# Editing a nanobody against a DUF1330 protein

The target is a DUF1330 domain-containing protein from Bacteroidota.

Target sequence: MIVYYINSYDIEDEAEFEKYPPKVRPLLEKYGAEVLASDTNALPVEGTARKMNAIIKFPSLEAALQCYNDPEYAAIKEIRHRSVKNCTMVLVKAFEKEL

Starting nanobody: QVQLQESGGGLVAAGGSLRLSCAASGNISSIVSTGWYRQAPGKERELVASIYSFGEKEYADSVKGRFTISRDNAKNTVYLAMASLKPEDTAVYYCAAHALEPRYPGSPDRELALYWGQGTQVTVSS

Predicted structure:
Amino acid sequence: MIVYYINSYDIEDEAEFEKYPPKVRPLLEKYGAEVLASDTNALPVEGTARKMNAIIKFPSLEAALQCYNDPEYAAIKEIRHRSVKNCTMVLVKAFEKEL
Amino acid sequence: QVQLQESGGGLVAAGGSLRLSCAASGNISSIVSTGWYRQAPGKERELVASIYSFGEKEYADSVKGRFTISRDNAKNTVYLAMASLKPEDTAVYYCAAHALEPRYPGSPDRELALYWGQGTQVTVSS
């Protein structure tokens, strides 16, 4: 079942955050992920919007969960924790196309 | 914290059936998925089947049509029913759960954590 991470946060320390994408990219590739969007200047429409918004496609829910809990991600995750705030990450299911 | 206990492994002839059980205890309401993985000698651990808190299921292609994952919420137990077993299914089978935990004690922030059982051996003789 195809799923998407919908990730939103504010980048507070840009210099520290710059270390994050190049480290996480190989891990995303390991799990067959595809970055569909990564926008640091998302246009707010309603509510309290975050400036950074990303959409990352995974081939299965299990791949998405295992990627997050991969031991290699533990140190990479801490870079994000130190450099951003107001972070939320959710997994959403793709609609199944019926025949 | 979540604790997982597997049972139901053993020796079975090819074409036979087994049912594995994974009983969960602790903070079971935080579990978002429970799955079965297996590792054969000299091979990497691989996903077999998963069941998610919303009821969806996923299967590895190699077991589709032969294995069925299910959950009994009253017993906090996830089952793997294995039918038409082949020698290639011989492995240690591990239960794993993803659970949403506080980042630190008392934290309102939650993050995903992964818990493993101890494993149960399944051996399929030809």
């Amino acid at each position: 079942m195809i799923v998407y991470y919908i990730n939103s946060y504010d980048i507070e320390d840009e210099a520290e955050f710059e270390k994050y994408p190049p480290k996480v990219r190989p891990l995303l590739e390991k799990y067959g992920a595809e970055v569909l969007a990564s926008d640091t200047n998302a246009l707010p429409v309603e509510g309290t919007a975050r400036k950074m918004n990303a959409i990352i496609k995974f081939p299965s829910l299990e791949a998405a969960l295992q990627c997050y809990n991969d031991p290699e991600y533990a140190a990479i995750k801490e870079i994000r924790h130190r450099s951003v705030k107001n972070c939320t990450m959710v997994l959403v299911k793709a609609f199944e196309k019926e025949l | 914290q979540v604790q997982l206990q597997e049972s139901g492994g053993g020796l079975v002839a090819a074409g036979g059936s087994l049912r594995l059980s994974c009983a969960a205890s602790g903070n079971i309401s935080s579990i978002v998925s429970t799955g079965w993985y297996r590792q054969a000698p000299g091979k990497e651990r691989e996903l077999v089947a998963s069941i998610y808190s919303f009821g969806e299921k996923e299967y590895a292609d190699s077991v589709k049509g032969r294995f069925t994952i299910s959950r009994d919420n009253a017993k906090n137990t996830v089952y793997l029913a294995m039918a038409s077993l082949k020698p290639e299914d011989t492995a240690v089978y591990y239960c794993a759960a993803h659970a949403l935990e506080p980042r630190y004690p008392g934290s309102p922030d939650r993050e995903l954590a992964l818990y493993w059982g101890q494993g149960t051996q399944v051996t399929v003789s030809s």

All structures and binding outcomes here are computed predictions, not measurements.

## Step 1: F54S/L114D

The binder's Phe54, in CDR2, rests against target Met1, Leu61 and Lys93, while its Leu114, in CDR3, touches target Asn69. Following F54S/L114D, predicted binding is badly impaired, and the starting design stays. No reliable pose emerges, possibly because two hydrophobic contacts give way to small polar side chains.

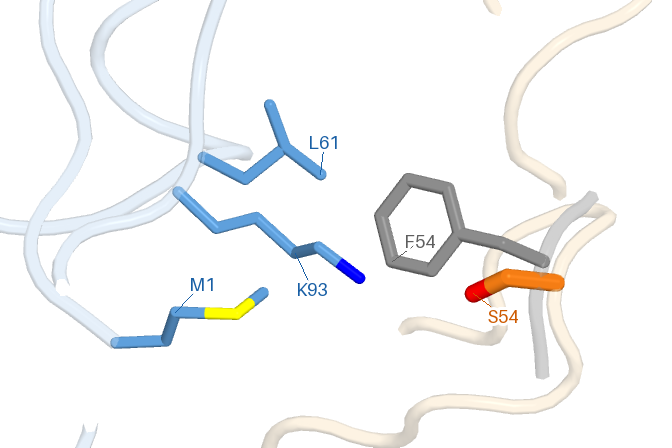
F54S overlaid on the starting pose, with the old side chain gray, the new one orange, and target Met1, Leu61 and Lys93 blue. Each close-up shows one of several predicted models, with close polar atoms joined by dashes; the text follows the consensus of the predictions, so the two can differ.

## Step 2: V32I/L112V/A113K

In the binder, Val32 of CDR1 has no stable contact, Leu112 of CDR3 leans on the target's helical Leu65 and Tyr68, and Ala113 grazes target Asn69. With these edits, modelled binding rises, making this the best design so far.

Ile32 just reaches Leu65, while Val112 and Lys113 keep their predecessors' partners. Binder Tyr52 and Arg103 gain hydrogen bonds to target Glu62 and His81, respectively, though binder His98 loses Asn69. A subtle resettling may explain the gain, but no single edit can claim it.

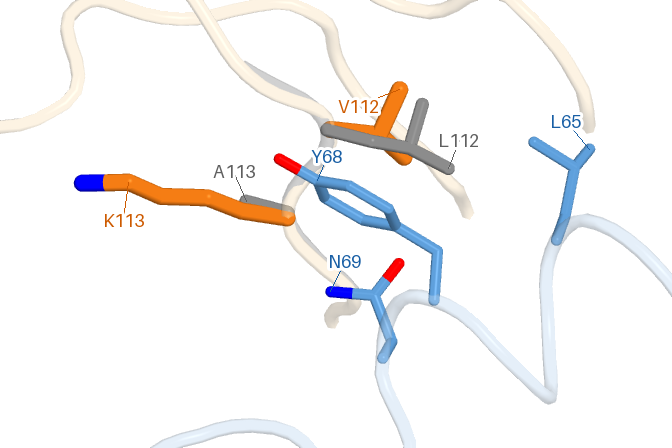
L112V and A113K beside target Leu65, Tyr68 and Asn69.

## Step 3: R103K/E111N

In CDR3, Arg103 hydrogen-bonds to target His81, while Glu111 hydrogen-bonds to target Tyr68 and forms a salt bridge with target Lys77. As a result of R103K/E111N, predicted affinity decreases, and the edits are dropped. Lys103 still touches His81 and Asn111 still touches Tyr68, so the likely cost is the vanished hydrogen bonds and salt bridge.

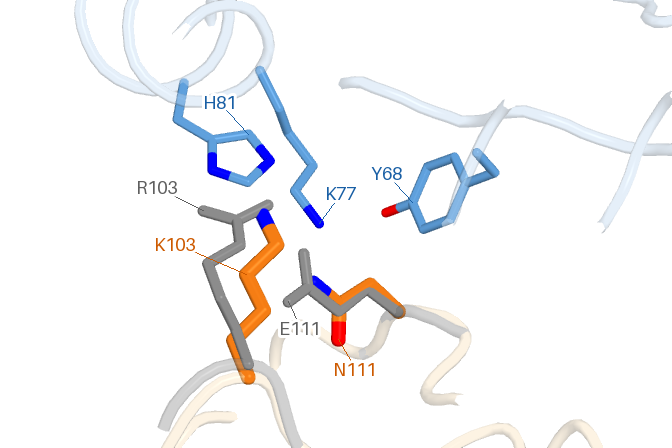
E111N and R103K with target Tyr68, Lys77 and His81.

## Step 4: S50N/E58I/E111R

In CDR2, Ser50 hydrogen-bonds to target Glu62, and Glu58 to the target backbone at Met1, Leu61 and Glu62. Binder Glu111 pairs with target Lys77. For the binder carrying these edits, predicted association is strongly disfavored relative to the best design so far.

Its placement is uncertain. Plausibly, isoleucine cannot replace the backbone hydrogen bonds, and arginine repels Lys77.

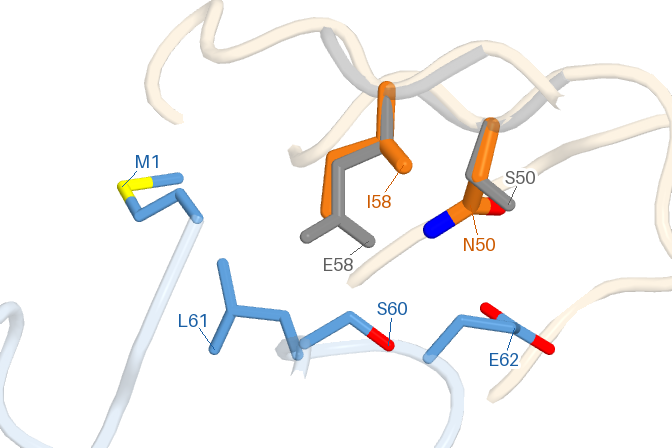
E58I and S50N on the earlier pose, near target Met1, Ser60, Leu61 and Glu62.

## Step 5: Y52F/F54I

Both CDR2 rings, Tyr52 and Phe54, touch target Leu61, and Tyr52 also hydrogen-bonds to target Glu62. Y52F/F54I improves predicted binding and is carried forward.

Phe52 lies against target Leu61, Glu62 and Leu65, and Ile54 meets target Lys93. Binder Ile32 and Glu56 also settle against Leu65 and Leu61, respectively. Better coverage of these leucines may outweigh the lost hydrogen bonds, including binder Glu58's to target Met1.

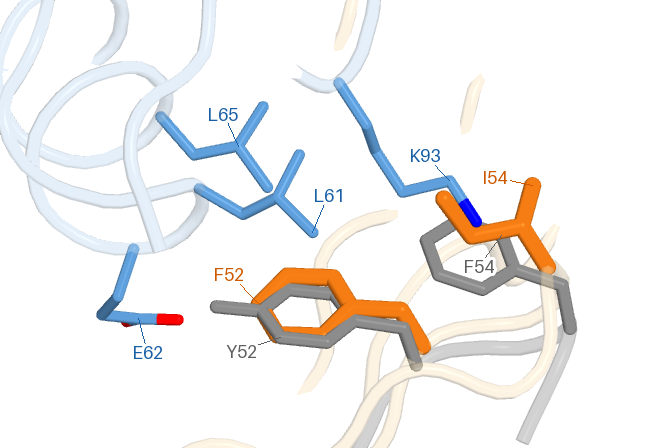
Y52F and F54I with target Leu61, Glu62, Leu65 and Lys93.

## Step 6: H98R/D109E

In CDR3, His98 touches target Leu65, and Asp109 has no regular partner. Following H98R/D109E, the modelled complex shows severely impaired binding, so neither edit stays. Without a dependable pose, contacts cannot say why.

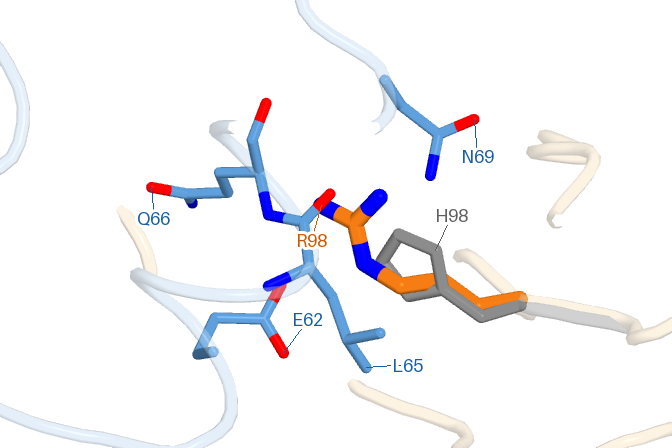
H98R on the earlier pose, near target Glu62, Leu65, Gln66 and Asn69.

## Step 7: E56D/H98R/D109E

This step repeats those edits and shortens CDR2's Glu56, which touches target Met1 and Leu61 and forms a salt bridge with target Lys93. Binding drops sharply, per the model, and the variant is discarded. Adding E56D does not restore a credible pose.

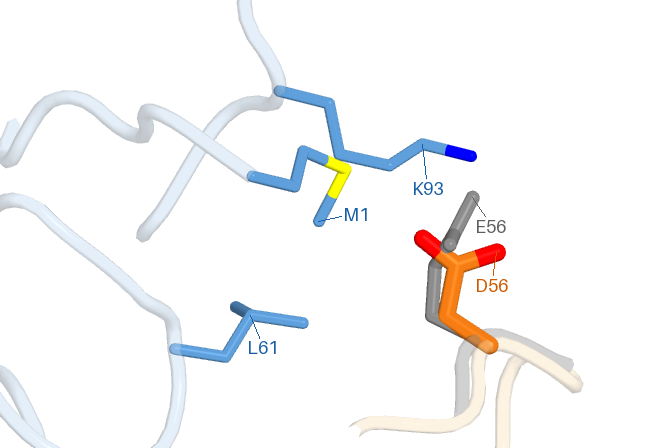
E56D on the earlier pose, near target Met1, Leu61 and Lys93.

## Step 8: S33E/R103F/L114M

The binder's Ser33, in CDR1, brushes target Leu65, its Arg103 bonds to target His81, and its Leu114 touches target Asn69. As a result of these edits, expected affinity decreases greatly, and none is kept. The pose is unresolved, though phenylalanine's inability to replace arginine's hydrogen bond may contribute.

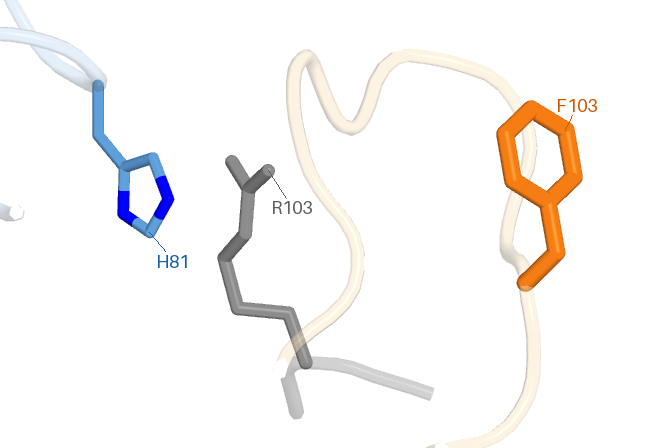
R103F on the earlier pose, beside target His81.

## Step 9: E56D/H98R

Binder Glu56, paired with target Lys93, and binder His98, against target Leu65, now change without D109E. For this variant, computed association is heavily disfavored relative to the best design so far. Again no clear pose appears, so the setback does not require D109E.

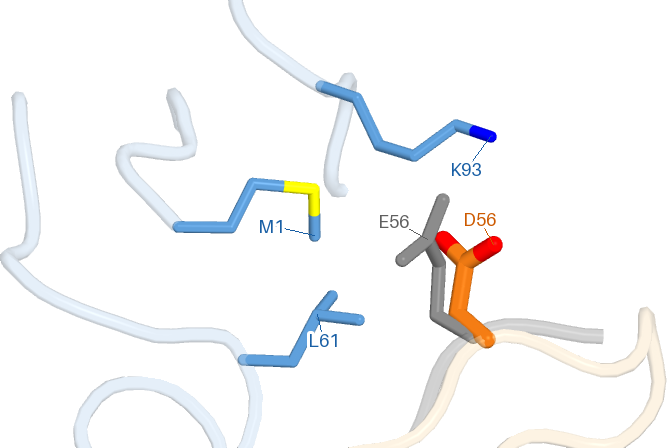
E56D overlaid on the earlier pose, with target Met1, Leu61 and Lys93.

## Step 10: I54F/E56I/L114Y

Binder Ile54 and Glu56 both contact target Lys93, the latter through a salt bridge, and binder Leu114 meets target Asn69. I54F/E56I/L114Y weakens predicted binding and is set aside.

Phe54 finds no lasting contact, and Ile56 keeps the packing but cannot pair with lysine's charge. A new hydrogen bond from Tyr114 to target Glu62 apparently fails to compensate.

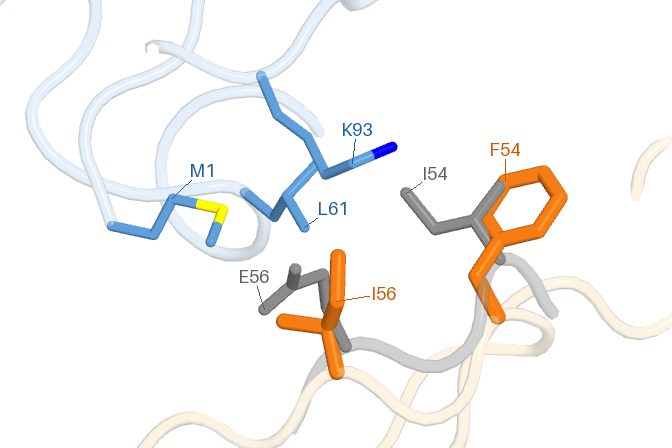
E56I and I54F with target Met1, Leu61 and Lys93.

## Step 11: S33Y/S50G/L114I

The binder's Ser33 skims target Leu65, its Ser50 bonds to target Glu62, and its Leu114 rests on target Asn69. Following these edits, predicted binding is greatly impaired, and they are dropped. No trustworthy pose results; removing Ser50's hydroxyl is one possible cause.

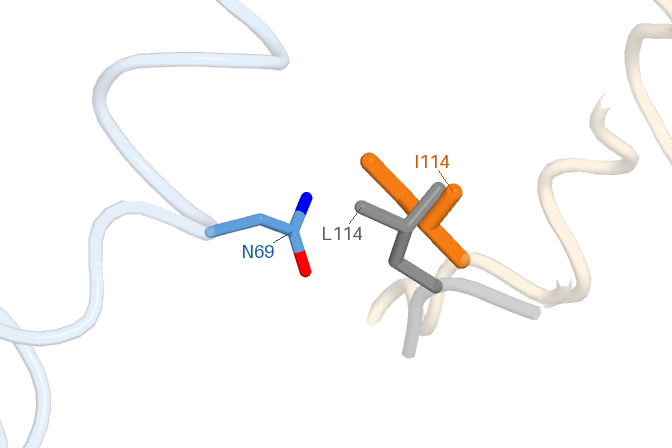
L114I beside target Asn69.

## Step 12: S53D/E56D/H98R

Ser53, in CDR2, has no persistent target contact. Binder Glu56 touches target Met1, Leu61 and Lys93, and binder His98 touches target Leu65. With all three edited, modelled binding rises, and this becomes the best design so far.

Arg98 keeps Leu65 while adding a salt bridge to target Glu62 and a hydrogen bond to target Asn69, a good use of its long, positive side chain. Asp56 loses Met1 but retains the Lys93 salt bridge. Binder Val112 gains a backbone hydrogen bond to Asn69, though it and binder Ile32 ease off Leu65.

Only S53D separates this variant from step 9, so it makes the difference in this background. Yet Asp53 has no steady partner on the target, and contacts do not explain the rescue. It might act through loop shape or overall charge.

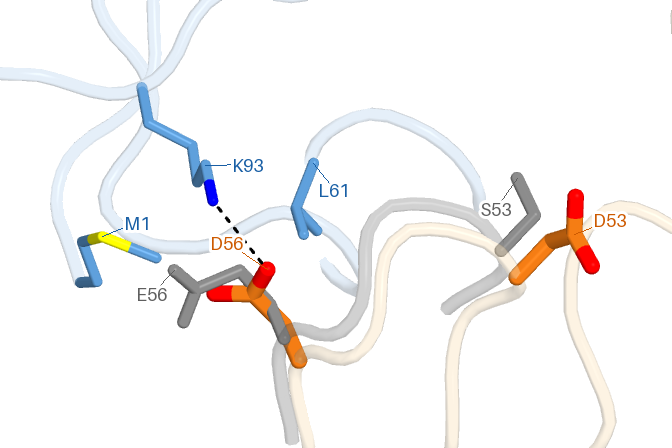
E56D and S53D with target Met1, Leu61 and Lys93.

## Step 13: R98Y/V112L

Binder Arg98 spans target Glu62, Leu65 and Asn69, while binder Val112 contacts target Tyr68 and Asn69. As a result of R98Y/V112L, predicted affinity falls steeply, and both edits are rejected.

Tyr98 offers Glu62 a hydrogen bond in place of the salt bridge and merely touches Asn69. Leu112 adds contact with Leu65, which probably cannot offset the lost charge pairing.

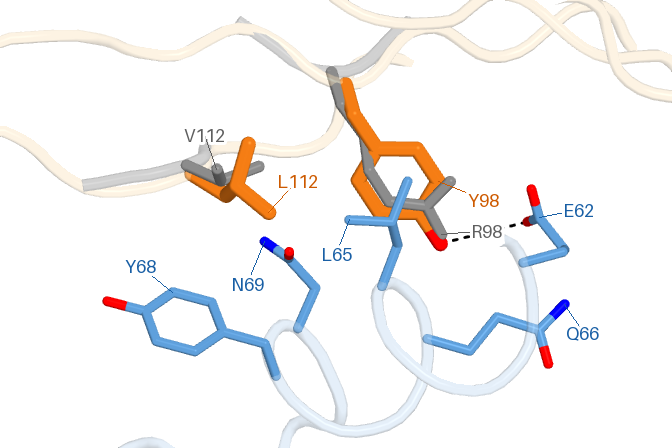
R98Y and V112L with target Glu62, Leu65, Tyr68 and Asn69.

## Step 14: E58F/R98V/R103H

The binder's Glu58 bonds to the target backbone at Leu61 and Glu62, its Arg98 pairs with Glu62, and its Arg103 bonds to target His81. With these edits, modelled association is far less favorable than for the best design so far. There is no convincing pose, perhaps because several polar anchors change at once.

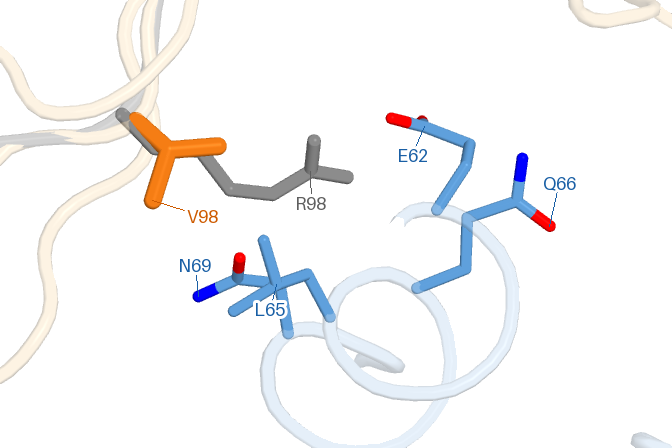
R98V on the earlier pose, near target Glu62, Leu65, Gln66 and Asn69.

## Step 15: E58T/R98Y/E111D

Binder Glu58 holds the target backbone, while binder Arg98 and Glu111 pair with target Glu62 and Lys77, respectively. E58T/R98Y/E111D greatly weakens predicted binding and is not kept.

Thr58 loses hold of the target, and Tyr98 only lies against target Leu65 and Asn69. Asp111 preserves its salt bridge, so the losses around Glu62 are the likelier cause.

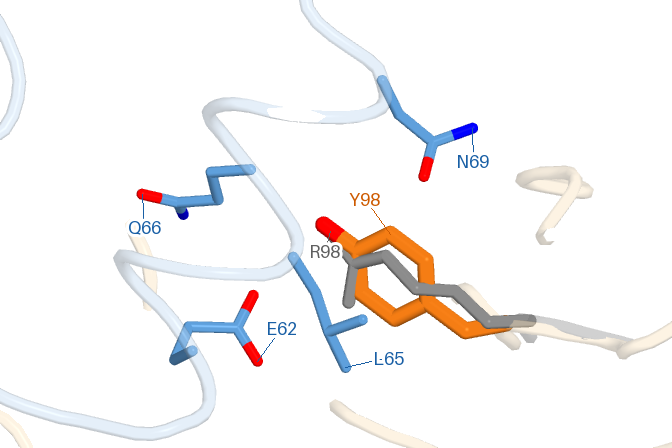
R98Y with target Glu62, Leu65, Gln66 and Asn69.

## Step 16: S50G/I54L

Binder Ser50 hydrogen-bonds to target Glu62, and binder Ile54 touches target Lys93. Following S50G/I54L, computed binding is much poorer, and the pair is dropped. The pose is uncertain. As in step 11, the missing serine hydroxyl is a suspect, though neither step isolates it.

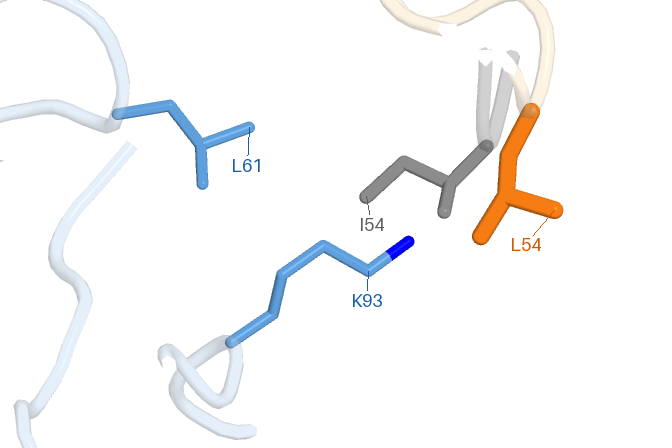
I54L on the earlier pose, near target Leu61 and Lys93.

## Step 17: F52T/R98F/V112F

The binder's Phe52 covers target Leu61, Glu62 and Leu65, its Arg98 pairs with Glu62, and its Val112 touches target Tyr68. With these edits, binding plunges, per the model, and the best design so far stands. No firm pose emerges; lost leucine coverage, lost charge or crowding near Tyr68 could each contribute.

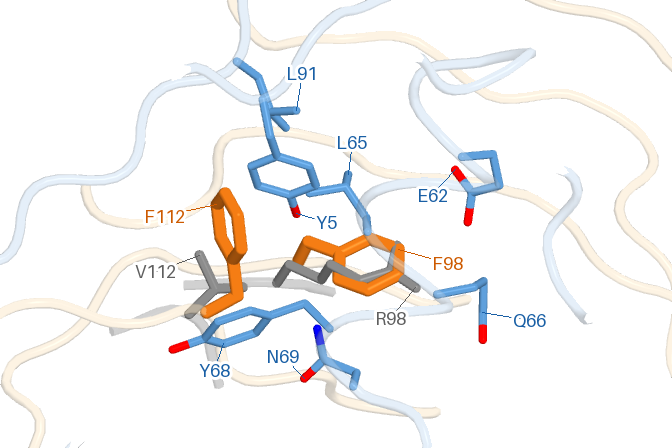
R98F and V112F on the earlier pose, near target Glu62, Leu65, Tyr68 and Asn69.

## The resulting design

The overall best comes from step 12 and is predicted to bind far better than the start. It carries V32I/Y52F/S53D/F54I/E56D/H98R/L112V/A113K.

Final sequence: QVQLQESGGGLVAAGGSLRLSCAASGNISSIISTGWYRQAPGKERELVASIFDIGDKEYADSVKGRFTISRDNAKNTVYLAMASLKPEDTAVYYCAARALEPRYPGSPDREVKLYWGQGTQVTVSS

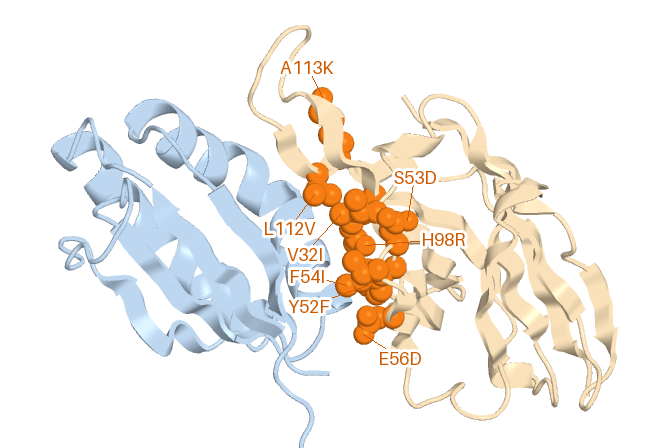
The final complex, with the target pale blue, the binder pale orange and the changed side chains as orange spheres.

## What this target wants

The predictions favor a binder that surrounds target Glu62 with polar partners: framework Tyr37, Ser50 and Arg98, with Glu58 holding the adjacent backbone. Arg98 comes with a condition, since introducing it helps only in combination with Asp53 and Asp56.

They also favor hydrophobic cover, with binder Phe52 over target Leu61 and Leu65, and the compact Ile54 and Val112 against target Lys93 and Tyr68. Acidic side chains at binder positions 56 and 111 suit target Lys93 and Lys77, while binder Arg103 suits target His81 and binder Leu114 suits target Asn69.

The predictions argue against replacing Ser50, Glu58 or Arg103, removing the negative charge at 56 or 111, or trading Arg98 for an aromatic or hydrophobic residue. Because the edits come in groups, these are trends across combinations, and extra packing repeatedly appears unable to repay a lost salt bridge.